# Shaping a minibinder against a YbaK domain protein

A phenylalanine on the target's N-terminal helix lay at the heart of this binding site, with leucine and isoleucine beside it and a patch rich in glutamate and lysine farther along. The target was a YbaK/aminoacyl-tRNA synthetase-associated domain-containing protein from unclassified Pelagibacteraceae.

Target sequence: MVNMINLLFMEQEHIKLENNINKLLKKLSQLEIDYKLFEHEAFYTVEESSKLKEKINLKGAHTKNLFLRDKKRKIFLLSCFDNTSVDLKLLKKVLPAQGNLSFGSAELLEEKLMIKPGSVSPYALINNLEKDVNFYLDKKILDEEFCNFHPLINTKTIQTKTKNIIKFLKEYTDLNIIDFDNYKLINP

Starting minibinder, 68 residues: MPPELRRYLRGLRRLYRRFQRLARRSDTPRGRRRLKRHQARFQAFFDRAAEAGYLEEMDARLAELMAE

Folding the sequences together gives this model.
Amino acid sequence: MVNMINLLFMEQEHIKLENNINKLLKKLSQLEIDYKLFEHEAFYTVEESSKLKEKINLKGAHTKNLFLRDKKRKIFLLSCFDNTSVDLKLLKKVLPAQGNLSFGSAELLEEKLMIKPGSVSPYALINNLEKDVNFYLDKKILDEEFCNFHPLINTKTIQTKTKNIIKFLKEYTDLNIIDFDNYKLINP
Amino acid sequence: MPPELRRYLRGLRRLYRRFQRLARRSDTPRGRRRLKRHQARFQAFFDRAAEAGYLEEMDARLAELMAE
């Protein structure tokens, strides 16, 4: 039996998610950002993602997105190529972190960015109203003509020119560039 | 209508109206936390009315409120 209170709150979550997706798409249009929207089944692993990208011939950078926190609950969002091997101990030395890095909880993710695990992307920064999520972009993504990120839901992907994601990001965050090969911040 | 049921139905309407206000203001971290806390309060209230024997009446009234 479906709990009526859970149904009420789930329906509100769906409405809010749809409104946030529409807000994002409207913002991209207001910024005159051309993009292609793909709809697909949800995926949760790199293997599933790779099969989907092959199936729909998705051009451009394929990414993973890490939502991290330090001991003091300072928050970092990082975007890199999906095949990047990320060493959190090395990353800690490069980020302005206090203590060890760990993945943020689903609860923290929902609180800060209003998304669920599996839908982490730079587009979620449209919800970073307190400006306390520190964003870092893999410098190699800048070398790609196109990039692919979820628009707040893991059943959709937006493909756009990489310069366009930069244009979006400048509205919502200070852009930090990181070199994952050498674990260095690139000059602002 | 039994007076106890009337009190539960008044409380249900109050909790639903607060849900609507909180939902409209849930674009901030504070607003999201308040909405989540309200869900727990709303559920607890609903459960108390169900334990008192009024589950059907509470379900019916909530469905009416949601259809408005």
């Amino acid at each position: 039996m479906v709990n009526m209170i859970n149904l009420l709150f789930m329906e509100q979550e769906h409405i809010k998610l749809e409104n946030n997706i529409n807000k994002l798409l409207k913002k991209l249009s207001q910024l005159e950002i051309d993009y292609k929207l793909f709809e697909h089944e949800a995926f949760y692993t790199v293997e599933e993602s790779s099969k989907l990208k092959e199936k729909i011939n998705l051009k451009g950078a394929h990414t993973k997105n890490l939502f991290l926190r330090d001991k003091k609950r300072k928050i970092f969002l990082l975007s890199c190529f999906d095949n990047t091997s990320v060493d959190l101990k090395l990353l800690k030395k490069v980020l302005p972190a206090q203590g060890n890095l760990s993945f943020g909880s689903a609860e923290l993710l929902e609180e800060k960015l209003m998304i669920k695990p599996g839908s982490v992307s730079p587009y979620a920064l449209i919800n970073n109203l307190e400006k306390d999520v520190n964003f870092y972009l893999d410098k190699k993504i800048l070398d790609e003509e196109f990039c692919n990120f979820h628009p707040l839901i893991n059943t959709k992907t937006i493909q756009t020119k990489t310069k366009n994601i930069i244009k979006f990001l400048k509205e919502y965050t200070d852009l930090n560039i990181i070199d994952f090969d050498n674990y260095k911040l690139i000059n602002p | 209508m039994p007076p106890e049921l009337r009190r539960y139905l008044r409380g249900l309407r109050r909790l639903y109206r607060r849900f609507q206000r909180l939902a409209r203001r849930s674009d901030t971290p504070r607003g999201r936390r308040r909405l989540k806390r309200h869900q727990a309060r709303f559920q607890a209230f609903f459960d108390r009315a169900a334990e008192a024997g009024y589950l059907e009446e509470m379900d019916a009234r909530l469905a009416e409120l949601m259809a408005e």

All structures and outcomes were computed rather than measured, with each effect judged by comparing predicted interfaces. Every substitution was made in the parent sequence, meaning the best binder at that point.

## Helix 2 and the polar side of the site

The first design, Q39R, left predicted binding unchanged. In binder helix 2, Q39 had hydrogen-bonded to target N6 and rested against the central phenylalanine, F9. Arginine preserved both interactions and reached target E13 to form a salt bridge. Exposed ion pairs often gain little over their interactions with water, which may explain why this one brought no benefit.

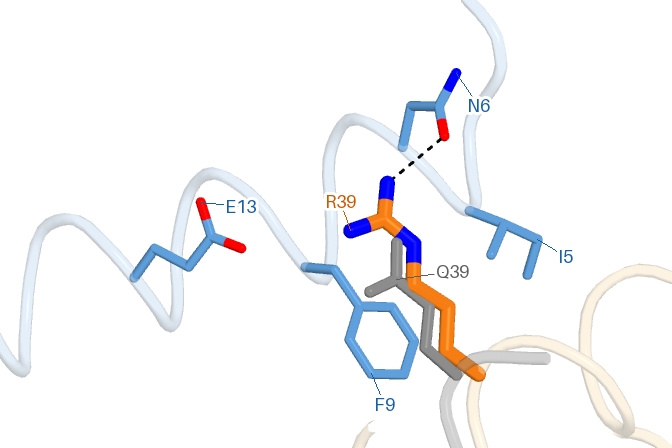
Q39R near target N6, F9 and E13, with the old side chain in gray, the new one in orange and target residues in blue. Each close-up shows one of several predicted models, with close polar atoms joined by dashes; the text counts only contacts that most of the models share.

R32Y was also computed to be neutral. Near the start of helix 2, R32 had donated a hydrogen bond to the backbone of target E110 and leaned on M114. Tyrosine gave up that bond and lay against target K16, E110 and M114, while binder P29 gained contact with target N127 and L129. The added packing may simply have offset the lost bond.

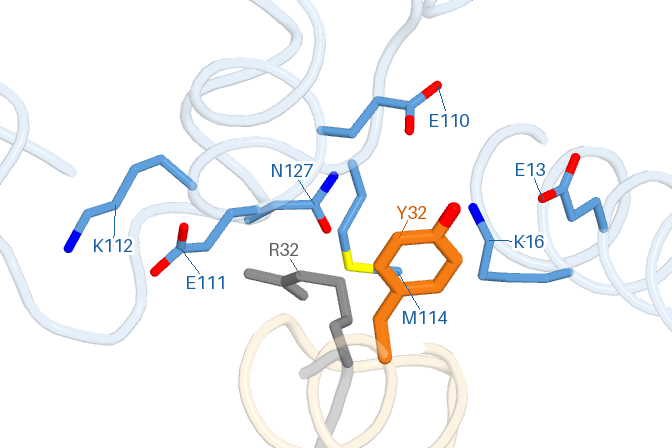
R32Y among target residues including K16, E110, M114 and N127.

## Helix 3 against the target's N-terminal helix

With M66V, the modelled interface scored about the same. Binder M66 had rested on target L8, which the shorter valine only grazed. Close packing from this end of helix 3 therefore seemed dispensable.

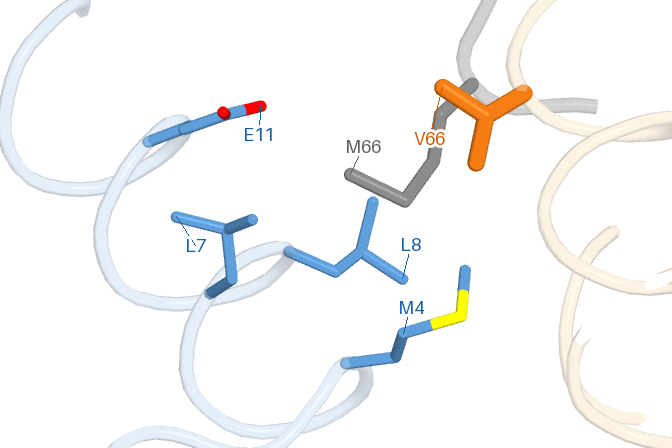
M66V beside target M4, L7, L8 and E11.

M66F, at the same position, was predicted to weaken binding. Phenylalanine retained methionine's contact with target L8 and also met E11. Since valine had been tolerated, a plausible reading was that a rigid, bulky ring fitted poorly beside the charged glutamate. Touching more of the target did not guarantee a better design.

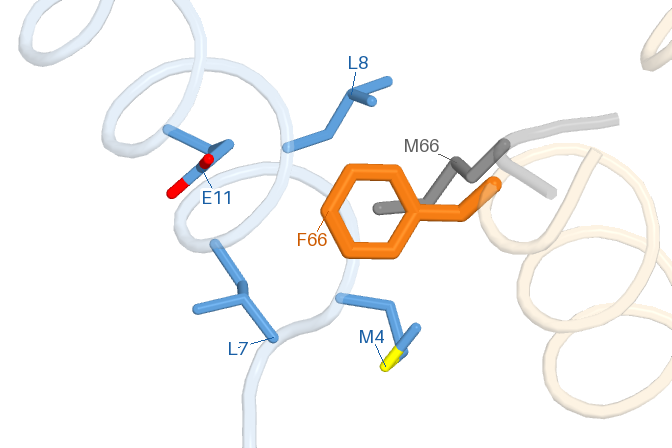
M66F beside target M4, L7, L8 and E11.

A63V made no appreciable difference to predicted binding. Both alanine and valine at this helix 3 position merely brushed target M4, so the extra methyl groups found little to cover. The starting binder remained the parent sequence.

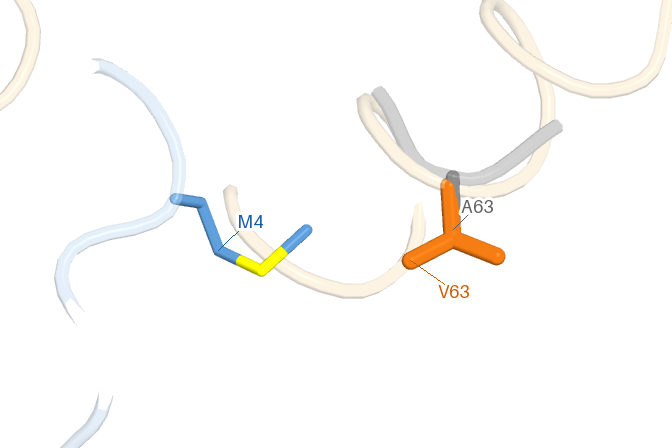
A63V next to target M4.

## Helix 2 over the hydrophobic patch

The modelled interface improved with F42M. Binder F42 had sat against target I5 and F9, and methionine kept these partners while also reaching L8. Its flexible, unbranched side chain may have followed the contour of this nonpolar helix face better than a flat ring could. F42M was carried forward into the parent sequence.

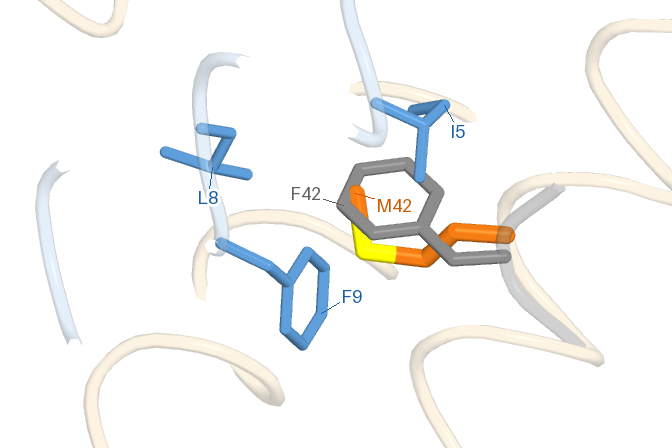
F42M facing target I5, L8 and F9.

## The start of helix 2 and the charged patch

R32Y, now made alongside M42, again left predicted binding where it was. In this parent, R32 hydrogen-bonded to the backbones of target E110 and E111 and lay against E111 and M114. Tyrosine instead hydrogen-bonded to target E13 and E110 while keeping the M114 contact.

Nearby, binder T28 and P29 gained packing around target L129, but the salt bridge from binder D27 to target K16 disappeared, as did the contacts of P29 with target E130 and L35 with target F9. Gains and losses apparently balanced, and tyrosine was not kept.

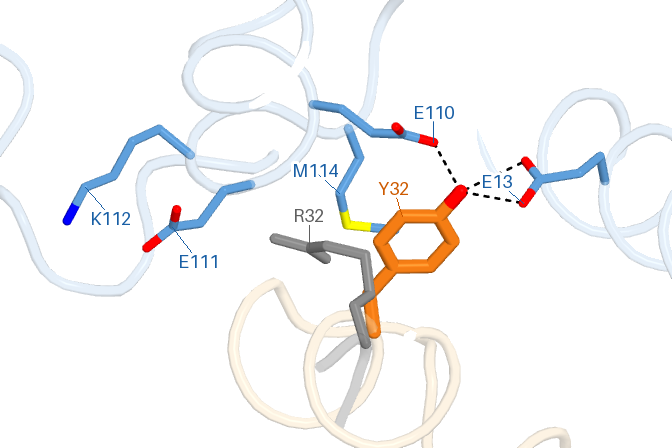
R32Y in the M42 background, with target E13, E110, E111 and M114.

L35N had no clear effect on computed binding. Leucine had covered part of target F9, whereas asparagine only skimmed K16. Binder helix 3 gained contacts with target M4 and I5, including a hydrogen bond from D59 to the M4 backbone. These may have compensated for losses elsewhere: binder D27, Q39 and M42 parted from target K16, N6 and L8, respectively. A neutral result thus concealed changes across much of the interface.

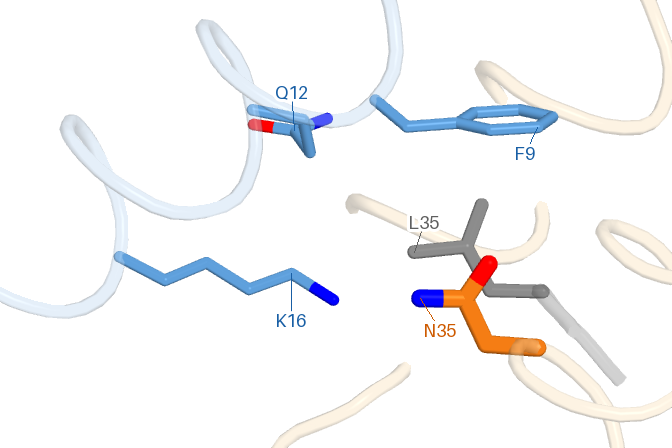
L35N near target F9, Q12 and K16.

R32N was predicted to strengthen binding greatly. Where arginine had bonded to the backbones of target E110 and E111, asparagine hydrogen-bonded to K16 and E110 and nestled against K16 and M114. A short, neutral amide can both donate and accept hydrogen bonds, which plausibly suited a spot between a lysine and a glutamate. Removing the positive charge was unlikely to be the whole explanation, because tyrosine had done that too.

The binder also shifted on the target. Its S26 gained a hydrogen bond to target Q12, D27 gained a backbone hydrogen bond with target K23, and T28 settled on target L129. The salt bridges from D27 to target K16 and from R33 to target E111 were lost, along with P29's contact with target E130. The benefit may have come from this new seating as much as from the amide itself. R32N joined F42M in the parent sequence.

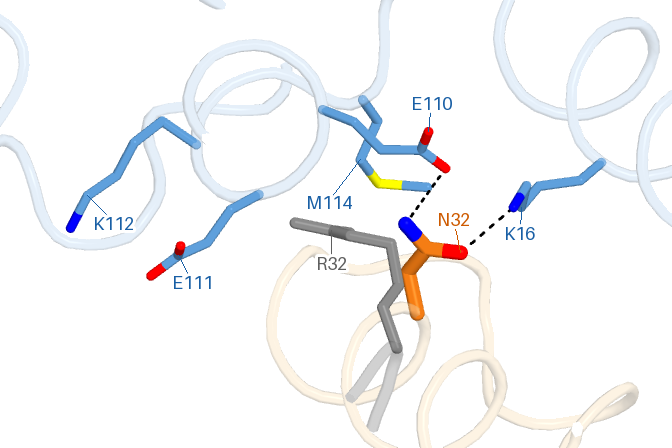
R32N among target K16, E110, E111 and M114.

Predicted binding was unchanged by K36R. Lysine and arginine at this helix 2 position each formed salt bridges with target E13 and E110, and each lay close to the like charge of target K16. The substitution preserved both the attraction and the repulsion, consistent with its lack of effect.

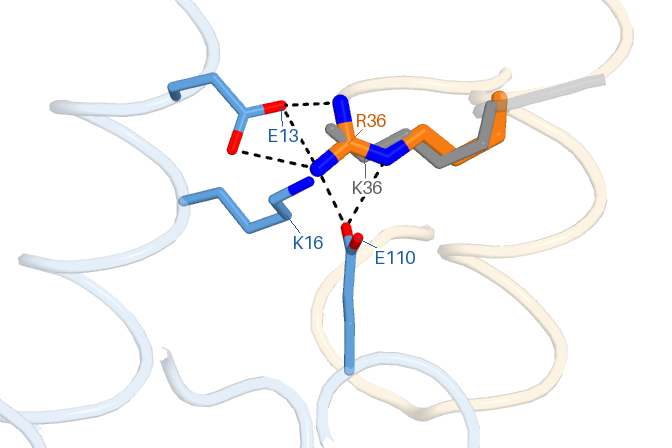
K36R near target E13, K16 and E110.

The R30H design likewise matched the parent sequence in predicted binding. Binder R30 had formed a salt bridge with target E130, while histidine found no lasting partner. That ion pair with a target loop apparently contributed little.

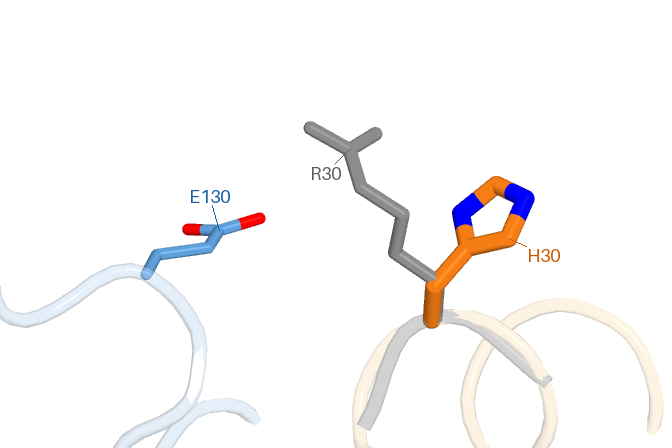
R30H shown with target E130.

## Helix 3 and the target's N terminus

L55F was computed to be neither favorable nor unfavorable. Binder L55 had lain against target M1, and phenylalanine exchanged that for a glancing contact with N3. Chain ends are often mobile, so packing against the target's first residue may have been worth little.

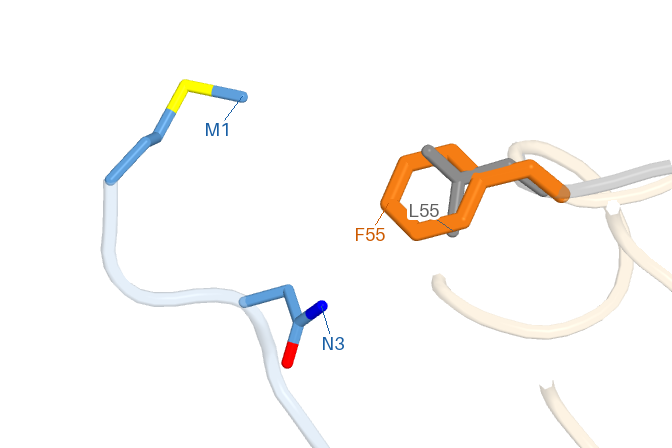
L55F beside target M1 and N3.

With D59W, the modelled interface deteriorated. Binder D59 had both touched target M4 and hydrogen-bonded to its backbone; tryptophan kept only the packing. Aspartate is well suited to accepting a bond from an exposed backbone NH at the start of a helix, a role the indole ring cannot fill.

The ring's bulk may also have disturbed its neighbors, since binder L62 lost target I5 and A63 lost target M4. In helix 2, L35 moved from target Q12 to F9, and K36 and M42 gained packing with target E110 and I5, but these changes evidently did not compensate. D59 was retained.

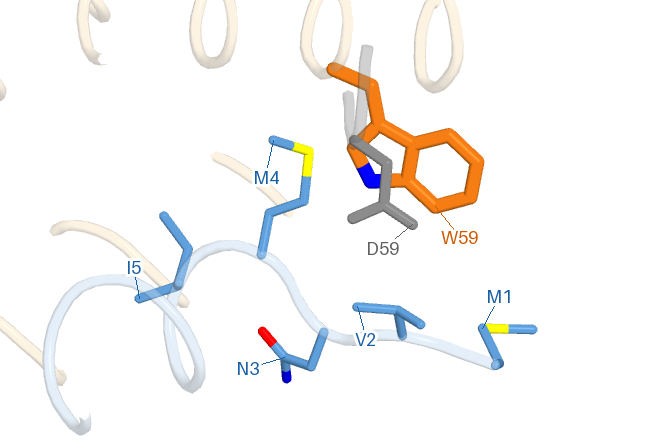
D59W alongside target M1, V2, N3, M4 and I5.

## In and around the loop before helix 2

R33G left computed binding essentially as it was. Since the shift in pose, R33, early in helix 2, had made only marginal contact with target E111, and glycine made no consistent contact at all. A side chain that had formed a salt bridge in the starting binder now seemed expendable.

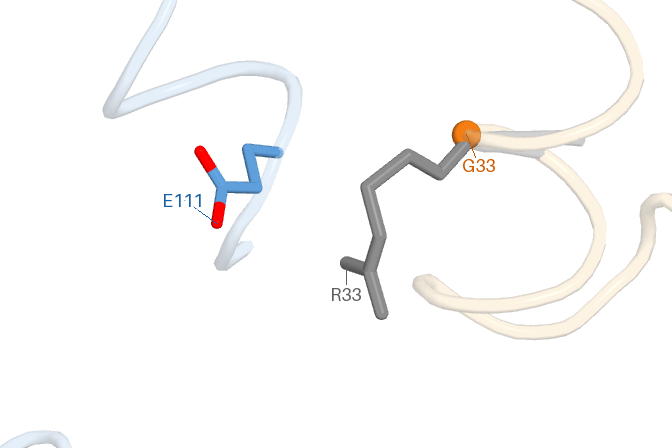
R33G shown with target E111.

S26D reduced predicted binding. In the binder's loop, serine had hydrogen-bonded to target Q12, whereas aspartate lost that bond and scarcely reached K16. Binder N32 also stopped packing against target K16, and L35 against target Q12. Although binder K36 no longer sat near the like charge of target K16, that relief was apparently insufficient. The small hydroxyl may have helped seat the loop in a way that a larger, charged group could not.

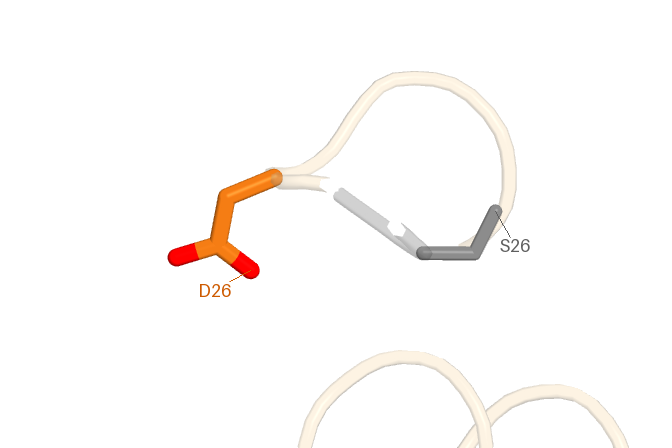
S26D with the old binder laid onto the new pose and no target residue close enough to be drawn.

## Helix 3 beside the target's first residue

L55I produced no real change in predicted binding. Leucine's contact with target M1 vanished, and isoleucine established no stable replacement. Together with L55F, this suggested that the M1 contact mattered little, and the parent sequence stayed as it was.

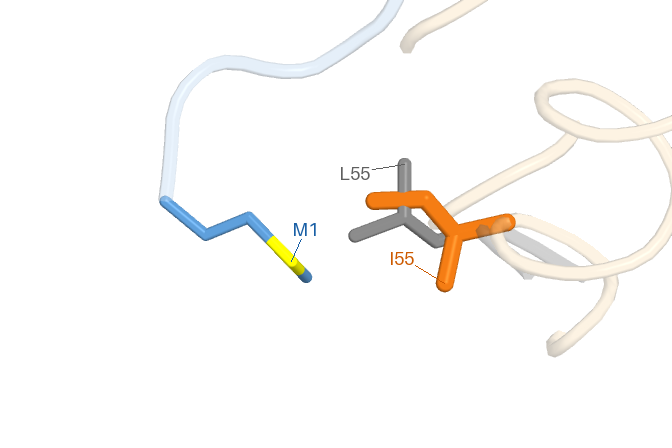
L55I shown with target M1.

## The interface as a whole

The best design was F42M/R32N. It was predicted to bind far better than the starting minibinder, and its interface was modelled with confidence.

Final sequence: MPPELRRYLRGLRRLYRRFQRLARRSDTPRGNRRLKRHQARMQAFFDRAAEAGYLEEMDARLAELMAE

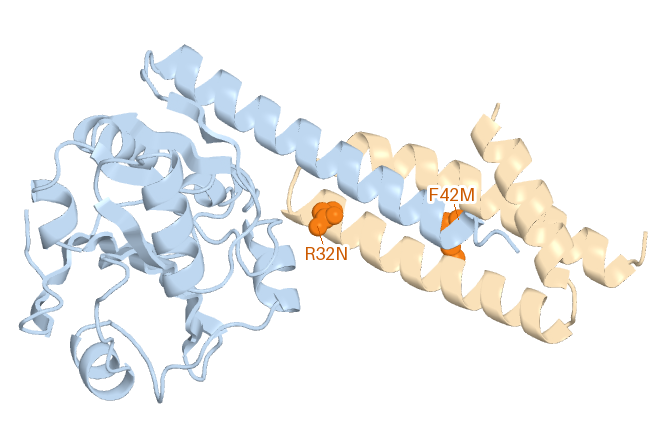
The final complex, with the target in pale blue, the binder in pale orange and the side chains introduced by F42M/R32N as orange spheres.

The predictions favored a largely nonpolar surface against the target's N-terminal helix. In the final model, binder Y16, F19 and M66 covered target L8; F19, Q39 and M42 met target F9; and F46, L62 and A63 lay over target M4 and I5. Several of these positions were never varied, so their importance was inferred from contacts alone. Flexible methionine was preferred to phenylalanine at binder position 42, although its added contact with target L8 did not persist in the final pose.

On the polar parts of the site, the predictions favored compact hydrogen-bonding side chains: above all asparagine at binder position 32, between target K16 and E110, together with serine at 26 for target Q12 and aspartate at 59 for the backbone of target M4. Lysine and arginine served equally at binder position 36, opposite target E13 and E110. Adding a salt bridge from position 39, or removing one from position 30, made little difference. The choices computed to be unfavorable, and so the ones to avoid, were bulky aromatic rings at binder positions 59 and 66 and aspartate in place of the loop serine at 26.